Redesigning a helical minibinder against a phage tail protein

The starting design is a 73-residue minibinder that lays its third helix across a phage tail protein from Eubacteriales, with its first helix alongside a target loop.

Target, possibly one domain of the protein: MAEKRSAFLLFIDTNPKTEANLYALVGDGVTELSIAYNPQTATNQYIHQDTATTEITGYQPNAPVTAQVIKGDPAFKFINGMRKALPVLSDAYTSVVMVDVFETPESANTYKAQRQQVSIQIDSYGGPASDPLSIGYTINWRGDSEQGSFNVETKTFTAGTTDAMEL

Starting design: SKKDKEEEEEERMRRAIEKLAKAMRASGIDSEEMRQLLERAKAMLKGGSLKEMKAFFFQALRAYVRMLERRSQ

Here is the predicted structure of the unmutated complex.
Amino acid sequence: MAEKRSAFLLFIDTNPKTEANLYALVGDGVTELSIAYNPQTATNQYIHQDTATTEITGYQPNAPVTAQVIKGDPAFKFINGMRKALPVLSDAYTSVVMVDVFETPESANTYKAQRQQVSIQIDSYGGPASDPLSIGYTINWRGDSEQGSFNVETKTFTAGTTDAMEL
Amino acid sequence: SKKDKEEEEEERMRRAIEKLAKAMRASGIDSEEMRQLLERAKAMLKGGSLKEMKAFFFQALRAYVRMLERRSQ
């Protein structure tokens, strides 16, 4: 499929230390969300070559986010708590769900989605005095994603393929 | 062909908008914002271009999810 994947909804688990995930929409203060795949390469020039060979050895995806204060926004409240605590190592772990909005919905309120384990890196806090406060943070991918589905009403992720949907 | 791919994508978007509108009507949310979204969905299905339908669908789905979050508070 040659279509750009320029639009998706992002949900962040605001309760990662329990088995009851509480996914919240990363809110309206996020005007741009881009995933940087950060390819890792190895470049070799073999004897008798004029042009070097470059191989792709891996990827380390991340997504920089700027979150402006939105009153009553659960995702912002979660990130602001992390800003205050500045957690490290496993204390910075959570998961996100990415919903590809341009795939055909599988059923009412249920969309194809990927769940990704991540670490949250707090980068900055502030902004101009005339603007709402903002938090800059980076979502760092940890390992492979899980394919599945997400119900946007119940905010539940179900792992596995959904091609054989409800009959 | 390129023409066949565009027709398939348009049909997928129409189905997605129809499903979203159905979910929004079934939600029970009775607000001015919801009424406006449903009116815009109807207009998109009648004459929206593919680009217009995709932009509308993203905005409408996001707004719907936000309305669902407010209902739960």

On helix 3, the binder's Phe57, Phe58, Leu61 and Val65 cover a hydrophobic patch that includes the target's Leu9, Leu25, Val101 and Tyr111. The binder's Arg62, Arg66, Glu69 and Arg71 form salt bridges nearby, while helix 1 meets the target's Phe102 and Pro105.

Nothing here is measured: the structures are computed, and each variant's effect is inferred from its modelled interface. Every variant is built on and compared with the incumbent, the best design so far. Mutated residues belong to the binder, and the partners they touch belong to the target.

What do Arg12Glu and Phe57His do? Arg12 grazes the target's Thr104, and Phe57 rests against Val101, Phe102 and Tyr111.

Prediction: The variant ranks higher and becomes the incumbent. Glu12 hydrogen-bonds to the backbone of Thr104, and His57 to that of Val101. The loop's exposed backbone may welcome polar partners, though either mutation could be responsible.

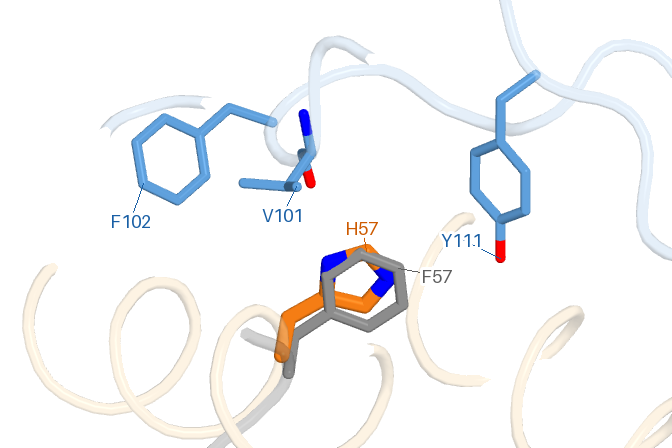
Phe57His, with the old side chain gray, the new one orange, and the target's Val101, Phe102 and Tyr111 blue. Each close-up shows one of several predicted models, with close polar atoms joined by dashes; the text counts only contacts that most of the models share.

How about Leu61Lys with Arg66Gln? Leu61 sits on the target's Leu9, Val101 and Tyr111, while Arg66 lies against Leu25 and pairs with Asp28 and Asp73.

Prediction: This is expected to be a far weaker binder, and it has no reliable placement. Burying a charge in the hydrophobic patch and removing salt bridges could both be costly.

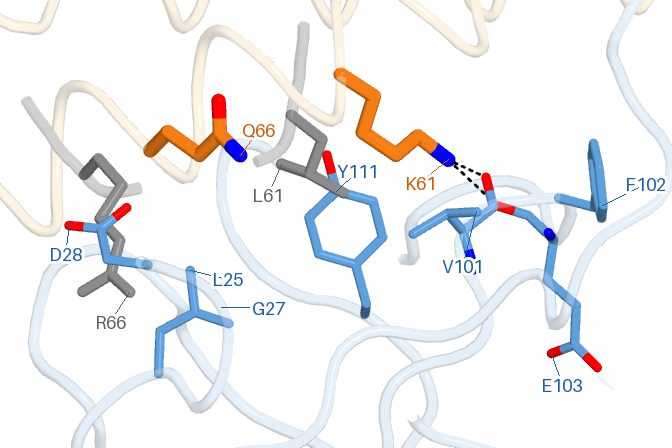
Leu61Lys and Arg66Gln near the target's Leu25, Asp28, Val101 and Tyr111.

What happens with Leu20Tyr and Arg66Lys? Leu20 only brushes the target's Tyr111, and Arg66 bridges the two aspartates.

Prediction: The pair ranks far lower, with its position on the target uncertain. Lysine keeps the charge but lacks arginine's broad hydrogen-bonding tip, and tyrosine may crowd the binder's own helices.

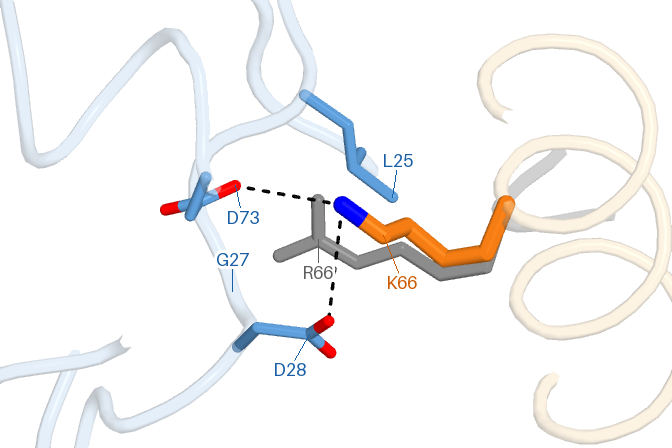
Arg66Lys beside the target's Leu25, Asp28 and Asp73.

Where do Glu12Lys and His57Ala lead? Glu12 and His57 hydrogen-bond to the target's backbone at Thr104 and Val101, respectively.

Prediction: A stronger binder is expected, and both mutations carry forward. Lys12 keeps a backbone hydrogen bond to Thr104 and adds a salt bridge with Glu103, plausibly a better match for this acidic spot. Ala57 hardly reaches Val101, so a ring there seems dispensable.

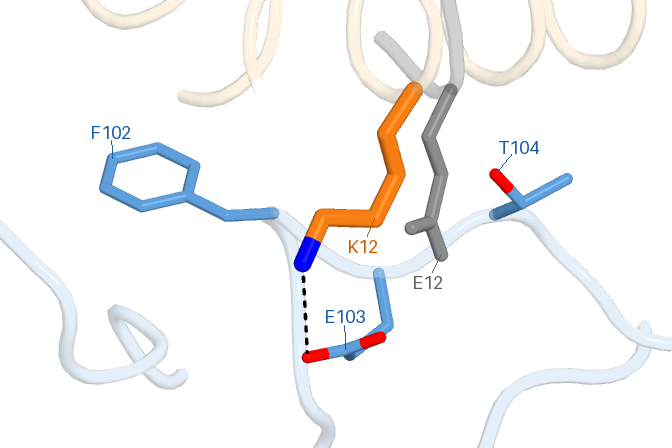
Glu12Lys with the target's Phe102, Glu103 and Thr104.

What of Lys12Arg and Ala16Lys? Lys12 engages the target's Glu103 and Thr104, and Ala16 skims the loop from Glu103 to Pro105.

Prediction: The variant ranks much lower. Arg12 finds no lasting partner, while Lys16 leans on Phe102 and hydrogen-bonds to its backbone. Losing the salt bridge may hurt, or the long side chain at 16 may disturb the loop's fit.

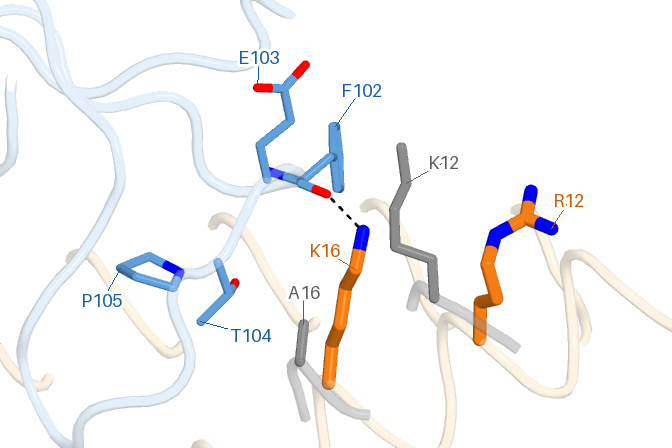
Ala16Lys and Lys12Arg along the target's Phe102 to Pro105.

How does the design respond to Lys54Val and Tyr64Leu? Lys54 touches the target's Phe102, and Tyr64 lies against Asn109 and hydrogen-bonds to it.

Prediction: It is expected to be a much weaker binder, with no dependable binding geometry. Leucine cannot supply the hydrogen bond, and valine is both shorter than lysine and less comfortable in a helix.

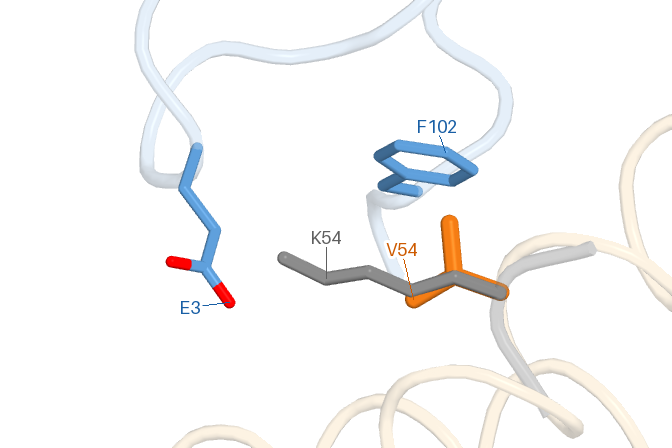
Lys54Val, overlaid on the incumbent's pose, with the target's Glu3 and Phe102.

What follows from Ala23His and Tyr64Thr? Both original residues face the target's Asn109, Ala23 making only slight contact and Tyr64 a hydrogen bond.

Prediction: The ranking is far lower, and the binder's placement is unresolved. Threonine has a hydroxyl but probably lacks the reach, while histidine may intrude on the same space.

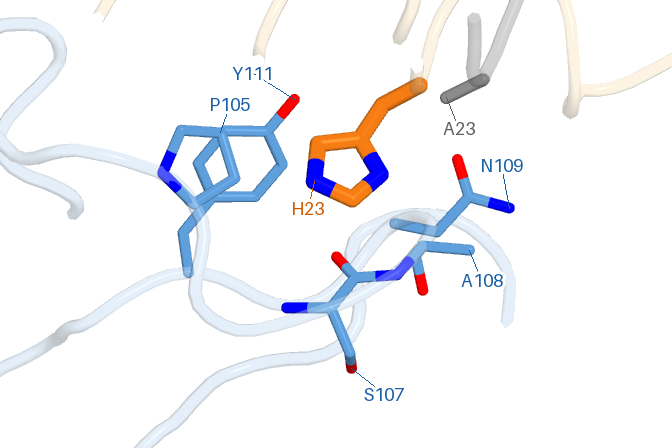
Ala23His near the target's Pro105, Asn109 and Tyr111.

What about Ala23Tyr and Arg66Trp? Ala23 lies at the edge of the target's Asn109, while Arg66 contacts Leu25 and pairs with Asp73.

Prediction: This variant also ranks far lower and settles into no trustworthy pose. Tryptophan offers Asp73 no countercharge, and the added rings may be hard to accommodate.

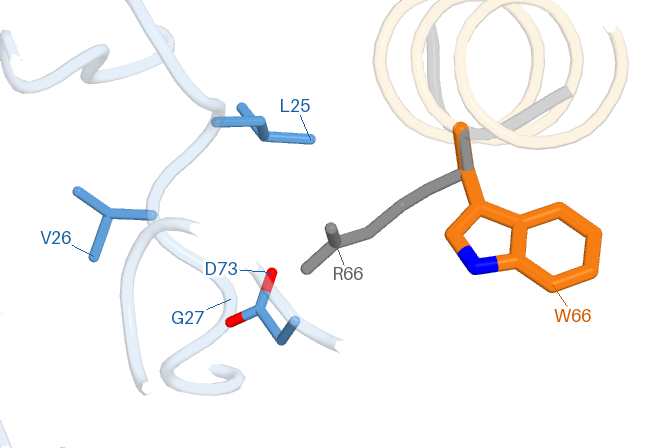
Arg66Trp, overlaid on the incumbent's pose, with the target's Leu25 and Asp73.

What comes of Tyr64Phe and Glu69Val? Tyr64 hydrogen-bonds to the target's Asn109. Glu69 pairs with Lys155 and hydrogen-bonds to the Leu25 backbone, while sitting near the similarly charged Asp73.

Prediction: The result is expected to be a far weaker binder. Phe64 and Val69 keep only faint contact with Asn109 and Lys155. The lost polar bonds apparently outweigh any relief from charge repulsion.

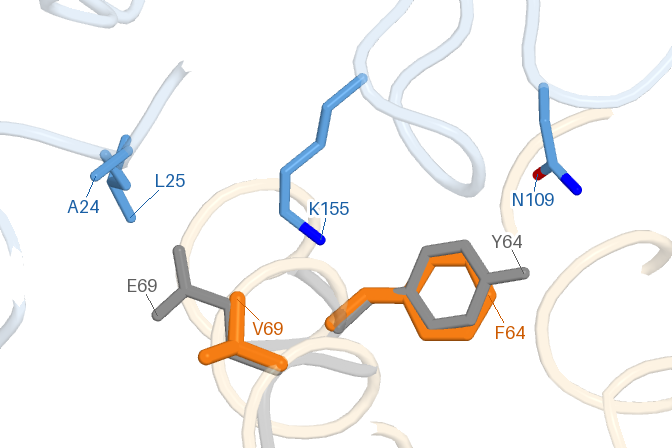
Glu69Val and Tyr64Phe with the target's Leu25, Asn109 and Lys155.

What is the effect of Arg15Lys and Arg62Ala? Arg15 brushes the target's Thr104, and Arg62 rests on Leu9.

Prediction: The variant ranks about the same, so the incumbent stays. Lys15 remains peripheral, and Ala62 just reaches Leu9 and Leu25. Neither arginine seems essential in this design.

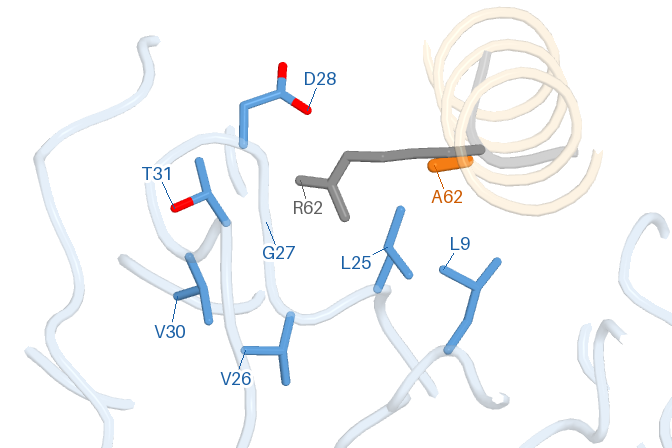
Arg62Ala near the target's Leu9, Leu25 and Asp28.

How do Phe58Ser and Glu69Arg fare? Phe58 covers the target's Leu9, Thr31 and Val101, and Glu69 pairs with Lys155.

Prediction: They rank far lower, leaving the complex poorly defined. Serine probably leaves the hydrophobic patch uncovered, and arginine would bring a positive charge up to Lys155.

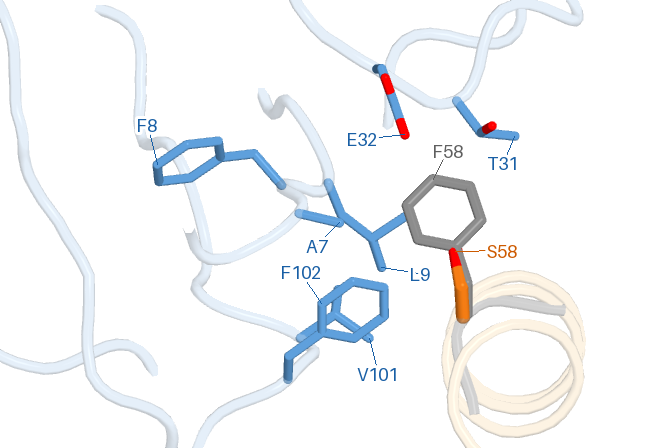
Phe58Ser, overlaid on the incumbent's pose, with the target's Leu9, Thr31 and Val101.

What do Ala16Val and Phe58His bring? Ala16 skims the target's Glu103 to Pro105, and Phe58 covers Leu9, Thr31 and Val101.

Prediction: This is expected to be a stronger binder, and it takes over as incumbent. Val16 nestles against Glu103 and Thr104, although Lys12 loses its backbone hydrogen bond. His58 contacts Ser6, Leu9 and Val101 and hydrogen-bonds to the Phe8 backbone. Valine may fill a small gap, while histidine may suit a site that is partly greasy and partly exposed backbone.

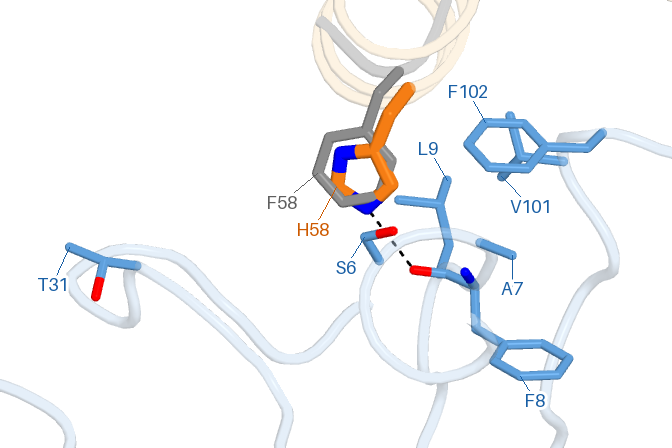
Phe58His among the target's Ser6, Phe8, Leu9 and Val101.

What changes with Ala23Trp and Arg62Leu? Ala23 grazes the target's Asn109, while Arg62 now touches Leu9 and Gly27 and hydrogen-bonds to the Val26 backbone.

Prediction: The variant ranks lower. Trp23 spreads over Pro105, Ser107 to Asn109, and Tyr111, and Leu62 meets Leu9 and Leu25. The lost hydrogen bond may matter, but alanine was tolerated at 62 earlier, so the contacts leave the cause open.

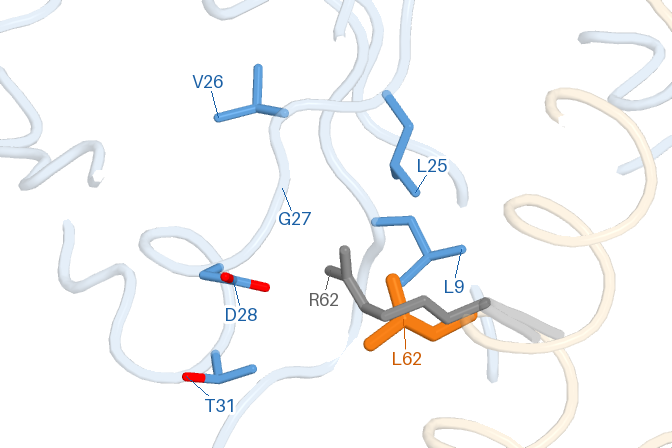
Arg62Leu with the target's Leu9, Leu25, Val26 and Gly27.

What happens with Arg15Ser and Val16Tyr? Arg15 lightly touches the target's Thr104, and Val16 fits against Glu103 and Thr104.

Prediction: A much weaker binder is expected. Ser15 makes no stable contact, while Tyr16 reaches Val101 to Glu103, Pro105 and Tyr111 and hydrogen-bonds to the Val101 backbone. Those additions do not explain the drop, though a large side chain here may shift how the helices sit.

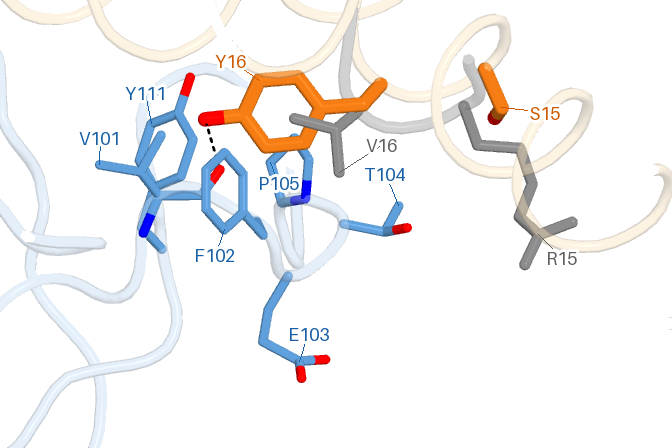
Val16Tyr and Arg15Ser near the target's Val101 to Pro105 and Tyr111.

And Arg15Met with Ala23Lys? Arg15 and Ala23 are on the fringe, just reaching the target's Thr104 and Asn109, respectively.

Prediction: The combination ranks far lower. Met15 stays marginal, Lys23 leans on Pro105, and the binder's Leu68 loses touch with the target's Val152. These modest shifts offer no clear reason for so large a fall.

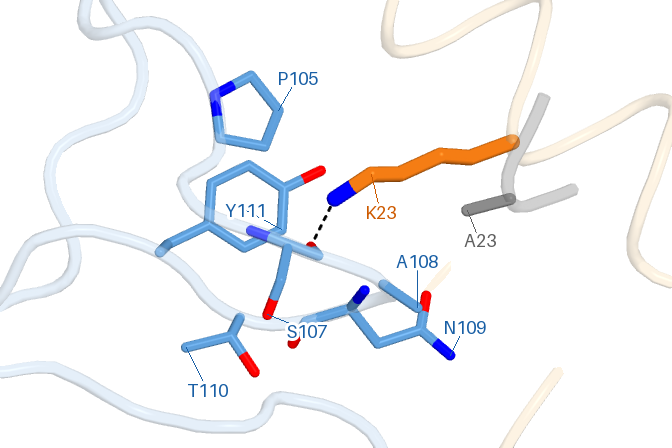
Ala23Lys near the target's Pro105, Asn109 and Tyr111.

Where do Glu11Ala and Tyr64Glu leave the design? Glu11 has no regular target partner, while Tyr64 rests against and hydrogen-bonds to Asn109.

Prediction: It is expected to be a far weaker binder. Ala11 stays clear of the target, Glu64 scarcely reaches Asn109, and the binder's Val16 loses contact with Glu103. Losing the tyrosine is the likelier cause, since every variant replacing it ranks far lower.

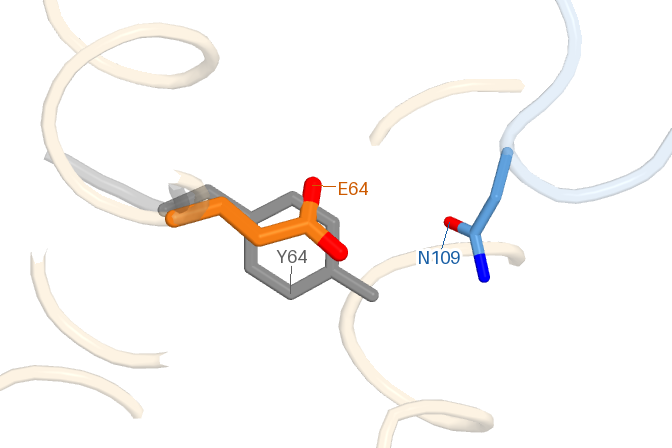
Tyr64Glu beside the target's Asn109.

What results from Leu61Ile and Arg66Tyr? Leu61 sits on the target's Leu9 and Tyr111, and Arg66 contacts Leu25 and pairs with Asp28 and Asp73.

Prediction: The variant ranks lower. Ile61 keeps the hydrophobic contacts and adds Val101, while Tyr66 retains only Leu25. The missing salt bridges are the more plausible cost.

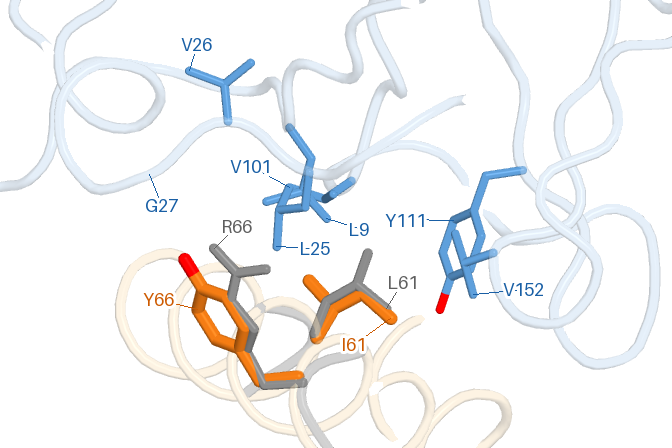
Leu61Ile and Arg66Tyr with the target's Leu9, Leu25, Val101 and Tyr111.

The best design overall differs from the start by Arg12Lys, Ala16Val, Phe57Ala and Phe58His. It has a confidently modelled interface and is expected to be a far stronger binder than the starting design.

Final design: SKKDKEEEEEEKMRRVIEKLAKAMRASGIDSEEMRQLLERAKAMLKGGSLKEMKAFAHQALRAYVRMLERRSQ

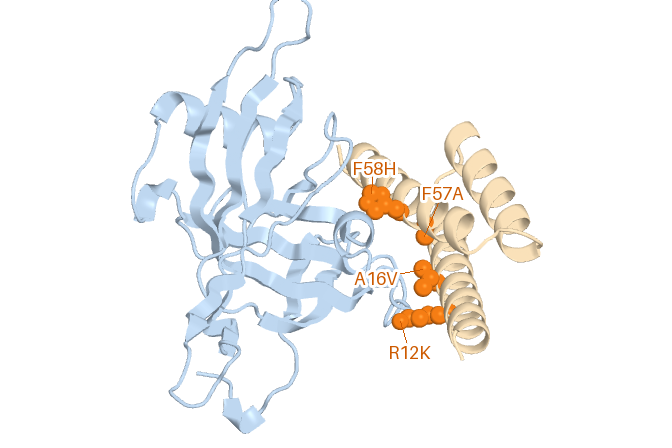
The final complex, with the target pale blue, the binder pale orange, and side chains that differ from the start as orange spheres.

What does this target want? Because mutations came in pairs, individual preferences remain inferences. The predictions favor a hydrophobic center on helix 3, with the binder's Leu61 on the target's Leu9 and Tyr111, and its Val65 on Phe11, Leu25 and Val152. Around that center they favor specific polar partners: the binder's His58 for the Phe8 backbone, Tyr64 for Asn109, Arg66 for Asp28 and Asp73, and Glu69 for Lys155. The binder's Met13, Val65, Leu68 and Arg71 also sit in the interface but were never varied.

On helix 1, the predictions favor lysine at 12 facing the target's Glu103, a compact valine at 16, and alanine at 23. On helix 3, position 57 can be small, and 62 appears to tolerate alanine. They argue against a charge at 61, long or bulky residues at 16 and 23, and replacing the binder's Tyr64, Arg66 or Glu69, even where a substitute looks chemically similar.